The target was a virion structural protein, or possibly one domain of it, and the binder was a 70-residue minibinder.

Target sequence: MSLFGKTAKELVYDLLVSKNPLLAEKNVTIDKLIFDTPSHIGGSDTTPEEKYGRLNTSLKVSGDTDQNVIGDVELNYRRIFLDHLFDGMVLSVDGTGATTTLDLLPKIEEKYGIILQASEVKSQPVSGSKVTVTMNGSSLVWIGNFDIFLTDMPADTTDLTAMAKVTELEGLAYSVDGIGPITPAE

Starting binder sequence: MELSFKKEARYRNAKRILALFENGKKSEALFEFKNQSFLKKAGVDDFKNEEDFLKKLKEFVDKLEKELKK

A model of the two together, with the target as the first chain:
């Protein structure tokens, strides 16, 4: 199962069907199900294994009675922290014309393949060359936040923050033994 | 064992950086490459020249692709 190219609802539905194949046999398609708002299951998050490895989400899924599916079930699964998914990566998208973080979502899908819908994301103003995309807690799969750099200014625009990752500079120092320029040995 | 979602994200990103370089966007590709700690940890940053960089990046992409198919 890949996380890429699918909405959060499609991902949860595919997970549900993959573990409950009778749903496909009885033609219980995604449109015949009602997905409630997920709840976060708290726990110890002091280590990466505890934070990222545990079941952290409870979700009620009900049948659409207008489509002859009845009943409901409580699902427990793991929603995915986006900062963990992207750990070790530096993300960037074209910032041209963007005014809120919602304007970035199609560009994130195009470049990185993760589909984030406006209903899952806090709308926040975009200013400068780096912004934080923050999930609003209602996403069926995606939680947390991640930083993204805004690139693709006019062709000759350069973002110093994206280019200058080394900020501790040495090279204008004189030797410990002297003041001023180094003189030839005498 | 379990499909690694992080590994797939890294594979897609490394493959995209490789495509940037192959399409003539060398400065953009090198900038994005140098900022990716997962590529530094894989030793791709220890290249001698452009040809060596492409070889190492292609090898890394191929390695991840094989691991994702397991």
């Amino acid at each position: 199962m890949s996380l890429f190219g699918k909405t959060a609802k499609e991902l949860v539905y595919d997970l549900l069907v993959s573990k409950n194949p009778l749903l496909a046999e009885k033609n219980v398609t995604i449109d015949k199900l009602i997905f409630d708002t997920p709840s976060h299951i708290g726990g110890s998050d002091t280590t990466p294994e505890e934070k990222y490895g545990r079941l952290n989400t409870s979700l009620k899924v009900s049948g659409d009675t207008d489509q002859n599916v009845i009943g409901d079930v409580e699902l427990n699964y793991r929603r995915i922290f986006l900062d963990h998914l992207f750990d070790g990566m530096v993300l960037s998208v074209d910032g041209t014309g963007a005014t809120t973080t919602l304007d970035l979502l199609p560009k994130i899908e195009e470049k990185y393949g993760i589909i984030l819908q406006a209903s899952e994301v806090k709308s926040q103003p975009v200013s400068g060359s780096k912004v934080t995309v923050t999930m609003n807690g209602s996403s069926l799969v995606w939680i947390g936040n991640f930083d993204i750099f805004l690139t693709d200014m006019p062709a000759d625009t350069t973002d110093l923050t994206a280019m200058a990752k080394v900020t501790e500079l040495e090279g204008l120092a004189y030797s410990v033994d002297g003041i001023g320029p180094i003189t030839p040995a005498e | 064992m379990e499909l690694s979602f992080k590994k797939e994200a890294r594979y897609r990103n490394a493959k995209r950086i490789l495509a940037l370089f192959e399409n003539g966007k060398k400065s953009e590709a090198l900038f994005e490459f140098k900022n990716q700690s997962f590529l530094k940890k894989a030793g791709v940053d220890d290249f001698k020249n452009e040809e060596d960089f492409l070889k190492k990046l292609k090898e890394f992409v191929d390695k991840l692709e094989k691991e994702l198919k397991k």

The site joined the target's N-terminal Ser2, Leu3 and Phe4 to a largely nonpolar stretch from Ile80 to Val90, with charges at Arg78, Asp87 and Lys111. The binder approached it through its first helix and residues 32 to 38. All structures and binding effects described here were predicted by computation, and none was measured. Each candidate was made by mutating the working design, the best binder so far, and was compared with it.

## Candidate 1: positions 31 and 35

Phe31Trp/Asn35Asp changed a second-helix residue that grazed target Ala162 and a loop residue resting on target Val90. The pair was expected to enhance affinity and became the working design. Trp31 packed against target Met153, while Asp35 stayed on Val90. The larger ring may have reached more nonpolar surface, although neither mutation was tested alone.

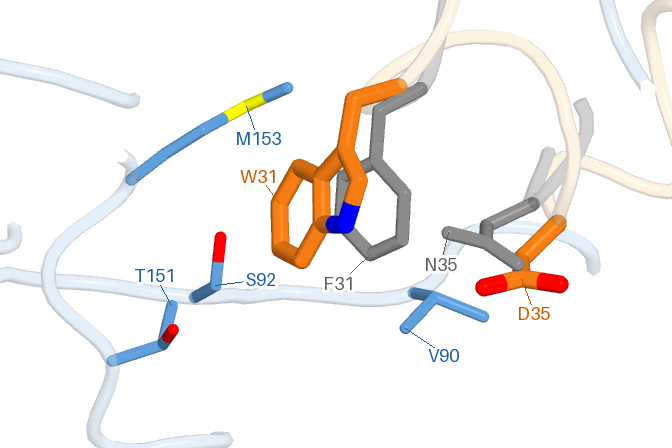
Phe31Trp/Asn35Asp near target Val90, Ser92, Thr151 and Met153, with the old binder laid onto the new pose, old side chains gray, new ones orange and target residues blue. These views use one predicted model apiece and draw its polar contacts as dashes; only those that persist from model to model count as bonds in the text.

## Candidate 2: positions 10 and 12

Arg10Tyr/Arg12Ser replaced two first-helix arginines. Arg10 had touched target Met89 and held target Asp87 by a salt bridge and a hydrogen bond to its backbone, while Arg12 lay against target Phe4. The change was expected to reduce affinity. Only the salt bridge disappeared, so lost charge pairing or the much shorter side chain at 12 could have been responsible.

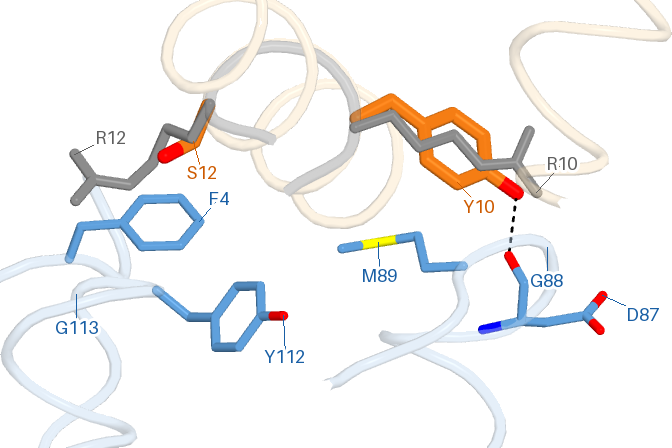
Arg10Tyr/Arg12Ser beside target Phe4, Asp87 and Met89.

## Candidate 3: positions 2 and 13

Glu2Asp/Asn13Val altered a first-helix glutamate that formed a salt bridge with target Arg78 and a hydrogen bond with target His84, and an asparagine packed on target Met89. Reduced affinity was expected. Asp2 kept only the bridge, and Val13 added target Tyr112 to its neighbours. Binder Ala9 and Arg12 gained contacts, but Arg10 lost its salt bridge. Valine, branched close to the backbone, may have suited the helix poorly.

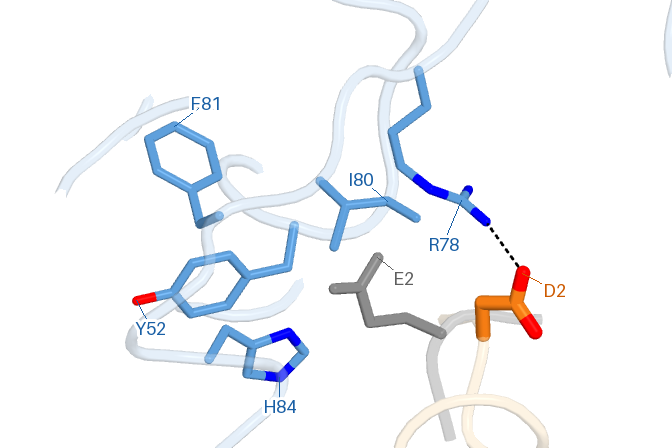
Glu2Asp near target Arg78, Ile80 and His84.

## Candidate 4: position 38

Phe38Tyr added a hydroxyl to a third-helix residue that packed on target Met89 and shared a backbone hydrogen bond with target Gly88. This single mutation was expected to enhance affinity and was carried forward. Tyr38 made the same contacts, which left the gain unexplained.

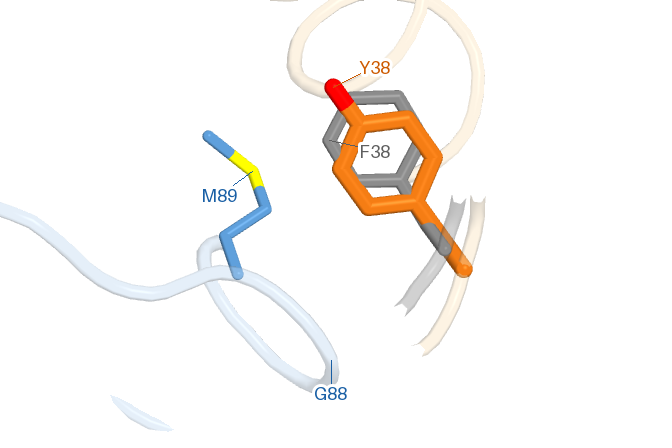
Phe38Tyr beside target Gly88 and Met89.

## Candidate 5: positions 2, 5 and 38

In Glu2Asp/Phe5Leu/Tyr38Phe, the outgoing Glu2 had touched target Tyr52 and Arg78, Phe5 had packed on target Leu3 and Ile80, and Tyr38 had met target Gly88 and Met89. The combination was expected to reduce affinity. Asp2 found no stable partner, while Leu5 and Phe38 kept their predecessors' neighbours and binder Asp35 settled on target Val90. Undoing the favorable tyrosine probably contributed, obscuring any cost of the smaller leucine.

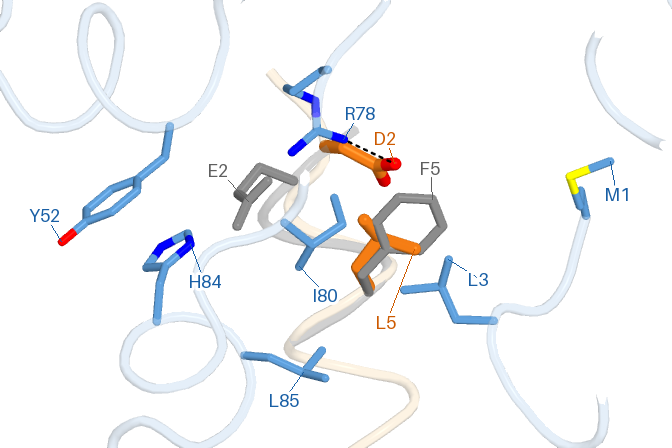
Phe5Leu and Glu2Asp near target Leu3, Tyr52, Arg78 and Ile80.

## Candidate 6: position 8

Glu8Gln neutralized a first-helix residue that hydrogen-bonded to target Ser2 and packed on Ser2 and Phe4. Affinity was expected to remain about the same, and the mutation was not adopted. Gln8 stayed on Phe4 and bonded to the backbone of target Met1 and Leu3, while binder Arg12 reached the backbone of target Lys111 and Tyr112. The new bonds apparently offered no net advantage.

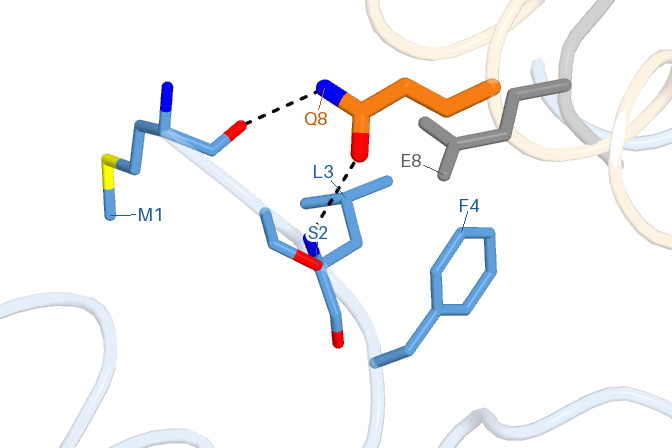
Glu8Gln against target Met1, Ser2, Leu3 and Phe4.

## Candidate 7: positions 10 and 13

Arg10Tyr/Asn13Thr changed two residues that packed on target Met89, the arginine also pairing with target Asp87. This candidate was expected to reduce affinity greatly. Both replacements still touched Met89 and binder Arg12 bonded to the backbone of target Tyr112, but the salt bridge vanished and binder Ala9 left target Leu85. Tyrosine at 10 and a branched residue at 13 had each appeared in an earlier setback, so both may have contributed.

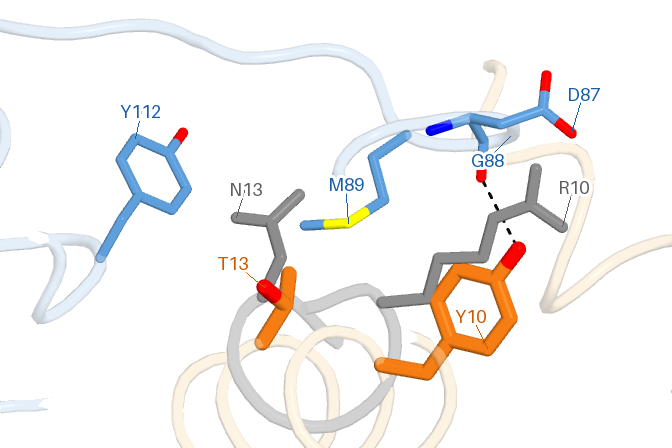
Arg10Tyr/Asn13Thr around target Asp87, Met89 and Tyr112.

## Candidate 8: positions 8 and 35

Glu8Val/Asp35Gln replaced the glutamate on target Ser2 and Phe4 and an aspartate that now only brushed target Val90. The pair was expected to reduce affinity. Gln35 packed on Val90, but Val8 retained only Phe4. Binder Arg12 gained contacts, whereas Glu2, Arg10 and Gln36 each lost one. Unlike glutamate or glutamine, valine had no side-chain group to hydrogen-bond with the target's N-terminus, a plausible part of the cost.

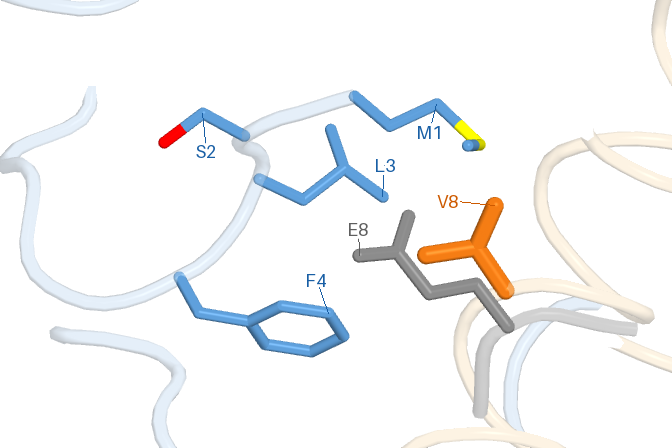
Glu8Val against target Met1, Ser2, Leu3 and Phe4.

## Candidate 9: positions 16, 30 and 34

Arg16Asn/Leu30Asn/Lys34Glu removed an arginine lying against the like-charged target Lys111, a leucine packed on target Met163, and a lysine paired with target Asp159. Together the mutations were expected to reduce affinity. The pose shifted: Asn16 only skimmed Lys111, Asn30 had no lasting contact, and Glu34 grazed target Lys165. These losses probably outweighed any relief of repulsion, as well as new hydrogen bonds from binder Arg12 and Glu32.

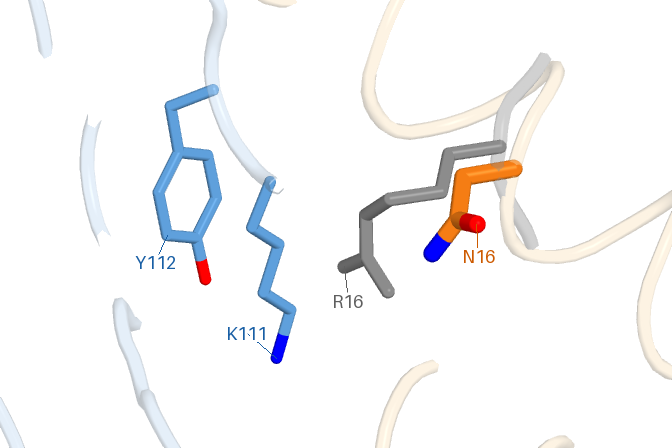
Arg16Asn near target Lys111 and Tyr112.

## Candidate 10: position 28

Glu28Lys reversed the charge of a second-helix residue resting on target Ala155. No appreciable change in affinity was expected, and the working design stood. Lys28 formed a salt bridge with target Asp152 and a hydrogen bond to the backbone of target Met153. Such bonds at an interface's edge may merely replace bonds to water.

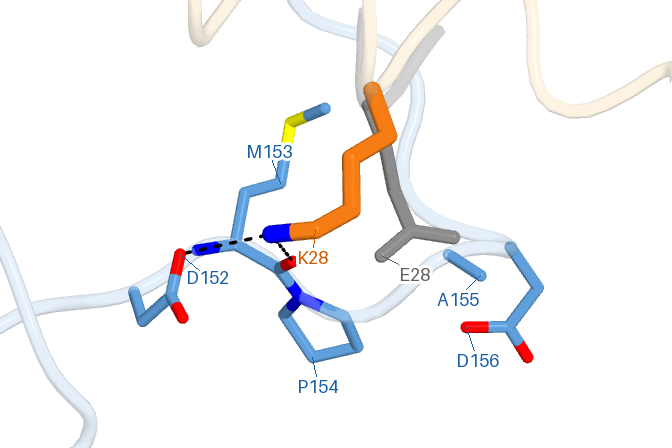
Glu28Lys beside target Asp152, Met153 and Ala155.

## Candidate 11: position 2

Glu2Phe put an aromatic ring in place of the glutamate that touched target Tyr52 and paired with target Arg78. It was expected to leave affinity essentially unchanged and was set aside. Phe2 packed on Tyr52 and target His84. Either this packing offset the lost salt bridge, or the bridge had mattered little.

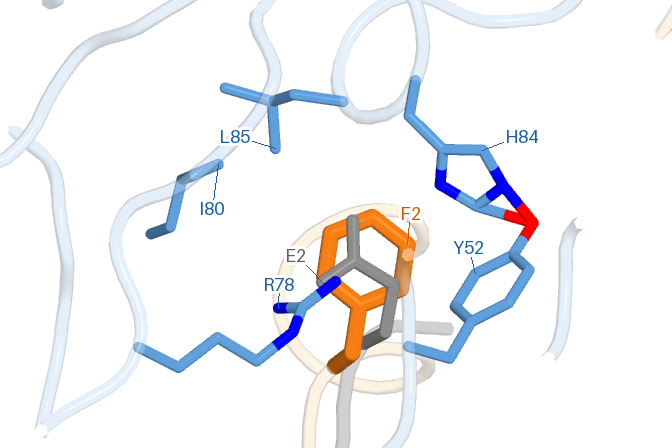
Glu2Phe among target Tyr52, Arg78 and His84.

## Candidate 12: position 2

Glu2His replaced the same glutamate, again beside target Tyr52 and Arg78. Expected affinity stayed at about the same level, so Glu2 was retained. His2 made no persistent contact with the target, suggesting that neither the salt bridge nor packing here contributed much.

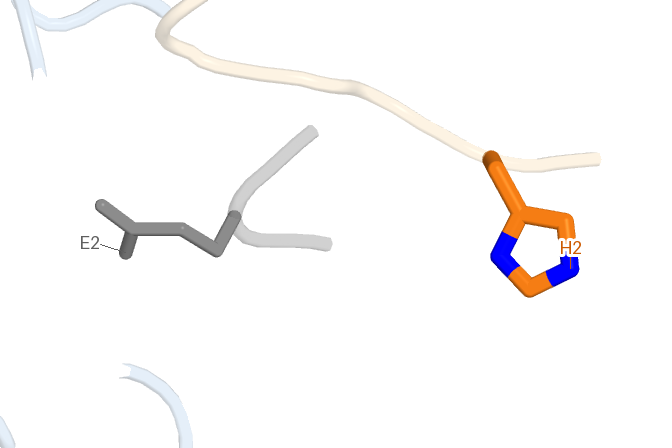
Glu2His, with the old binder laid onto the new pose and no target residue close enough to be drawn.

## Candidate 13: positions 31 and 36

Trp31His/Gln36Ser shrank the ring on target Met153 and a loop glutamine that packed on target Val90 and hydrogen-bonded to its backbone. The pair was expected to reduce affinity sharply. His31 lost steady contact, and Ser36 only brushed target residues 88 to 90. Although binder Glu32 gained a bond to target Ser92, Ser37 and Tyr38 each lost one to target Gly88. The smaller side chains probably loosened this whole segment.

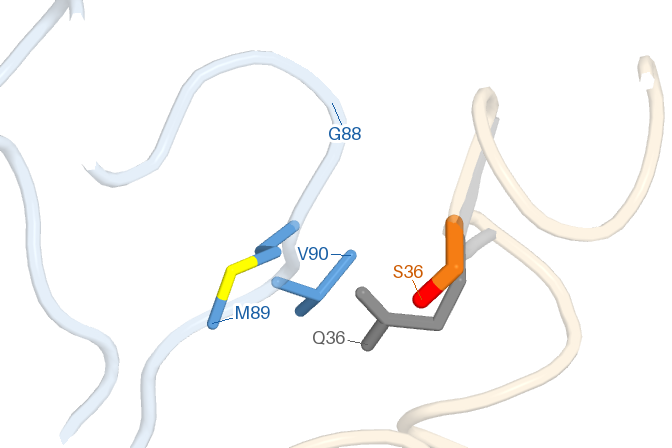
Gln36Ser beside target Gly88, Met89 and Val90.

## Candidate 14: positions 8, 10 and 12

Glu8Phe/Arg10Asn/Arg12Ile replaced three charged first-helix residues, which had engaged target Ser2 and Phe4, Asp87 and Met89, and Phe4, respectively. A large reduction in affinity was expected. The binder could not be placed reliably, so no new contacts could be assigned. Losing several long polar side chains at once may have left the helix without enough anchoring.

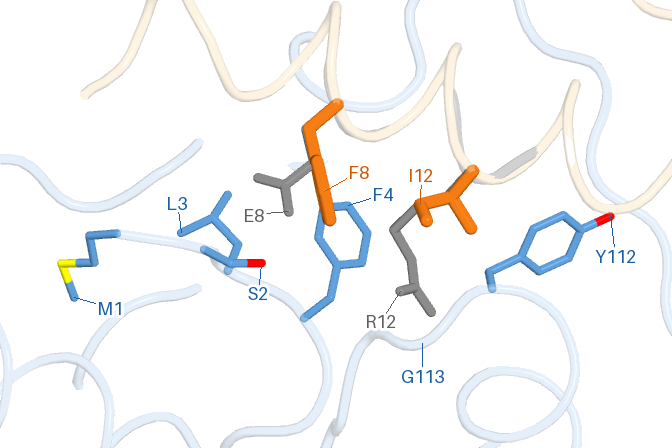
Glu8Phe and Arg12Ile near target Ser2, Phe4 and Tyr112, with the variant laid onto the earlier design's pose.

## Candidate 15: position 36

Gln36Val changed only the glutamine that lay on target Val90 and bonded to its backbone. It was expected to reduce affinity. Val36 kept the packing but not the bond, and the pose moved. Binder Tyr38 now touched target Gly88 without their backbone hydrogen bond, and Arg10 left target Met89. As the serine variant had also suggested, glutamine's long reach and amide seemed to keep this loop aligned.

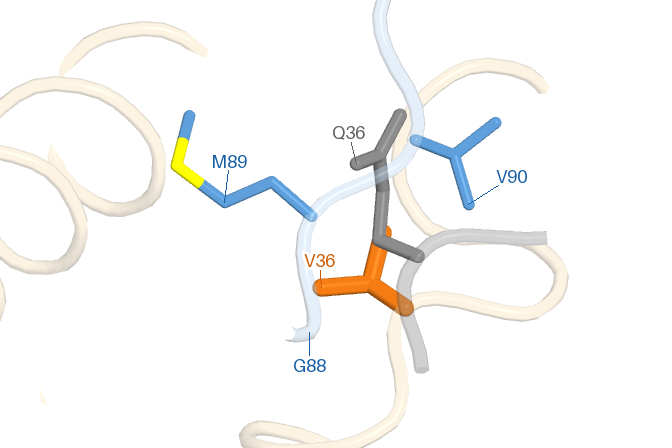
Gln36Val beside target Gly88, Met89 and Val90.

## Candidate 16: positions 8, 9 and 16

Glu8Gln/Ala9Val/Arg16Met altered the glutamate on target Ser2 and Phe4, the alanine on target Leu85, and the arginine against target Lys111. The combination was expected to enhance affinity and became the working design. In a shifted pose, Gln8 bonded to the backbone of target Met1 and Leu3, Val9 packed on target Leu85, Phe86 and Met89, and Met16 rested on Lys111 without repulsion. Binder Met1, Glu2 and Phe5 gained packing, while Lys6 lost its salt bridge to target Asp87. Because Glu8Gln alone had been neutral, fuller packing at 9, relief of repulsion at 16, or both probably explained the gain.

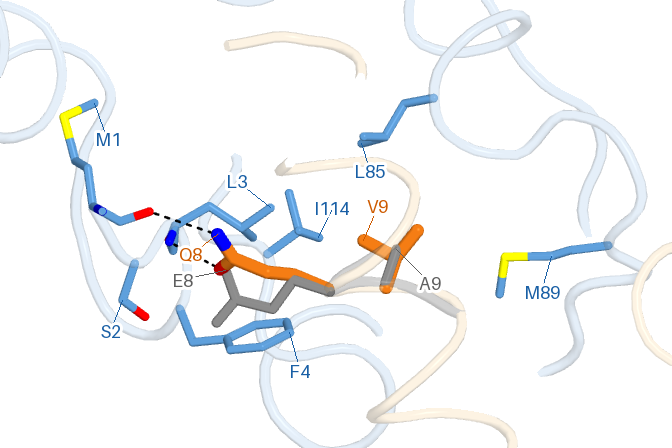
Glu8Gln and Ala9Val near target Met1, Leu3, Phe4, Leu85 and Met89, with the old binder laid onto the new pose.

## The resulting design

Candidate 16 was the best overall, carrying Glu8Gln/Ala9Val/Arg16Met/Phe31Trp/Asn35Asp/Phe38Tyr. Its interface was modelled with confidence, and these mutations were expected to enhance affinity greatly over the start.

Final binder sequence: MELSFKKQVRYRNAKMILALFENGKKSEALWEFKDQSYLKKAGVDDFKNEEDFLKKLKEFVDKLEKELKK

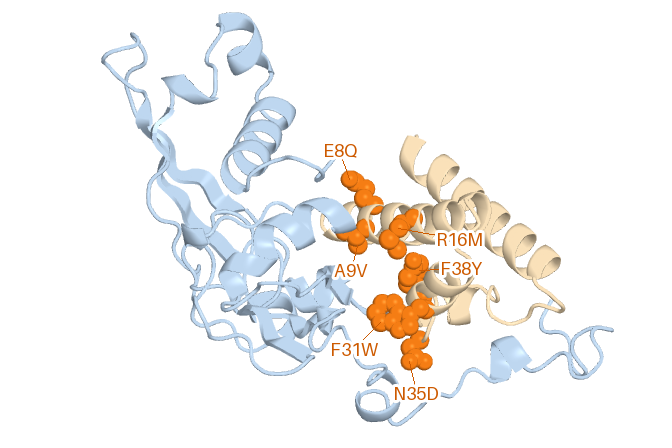
The final complex, with the target pale blue, the binder pale orange and side chains that differ from the start as orange spheres.

Along the binder's first helix, the predictions favored nonpolar packing: Phe5 on target Leu3, Ile80 and Trp142, Val9 on target Leu85, Phe86 and Met89, and uncharged Met16 against target Lys111. Around these they favored long polar side chains able to reach the target's backbone, with Gln8 at its N-terminus, Arg10 at Asp87 and Arg12 at residues 110 to 112. Most of these preferences rested on combined mutations.

In the binder's second contact region, they favored a large ring at 31, finally lying on target Ser92 and Thr151, alongside Glu32 paired with target Lys111. Single mutations supported Gln36 on target Val90 and Tyr38 on target Met89, with the backbones of binder residues 37 and 38 bonded to target Gly88.

Shortening Gln36 or replacing Arg10 always accompanied lower predicted affinity, as did valine or threonine at 13, making these the main changes to avoid. Positions 2 and 28 tolerated very different side chains, and salt bridges there brought no predicted benefit.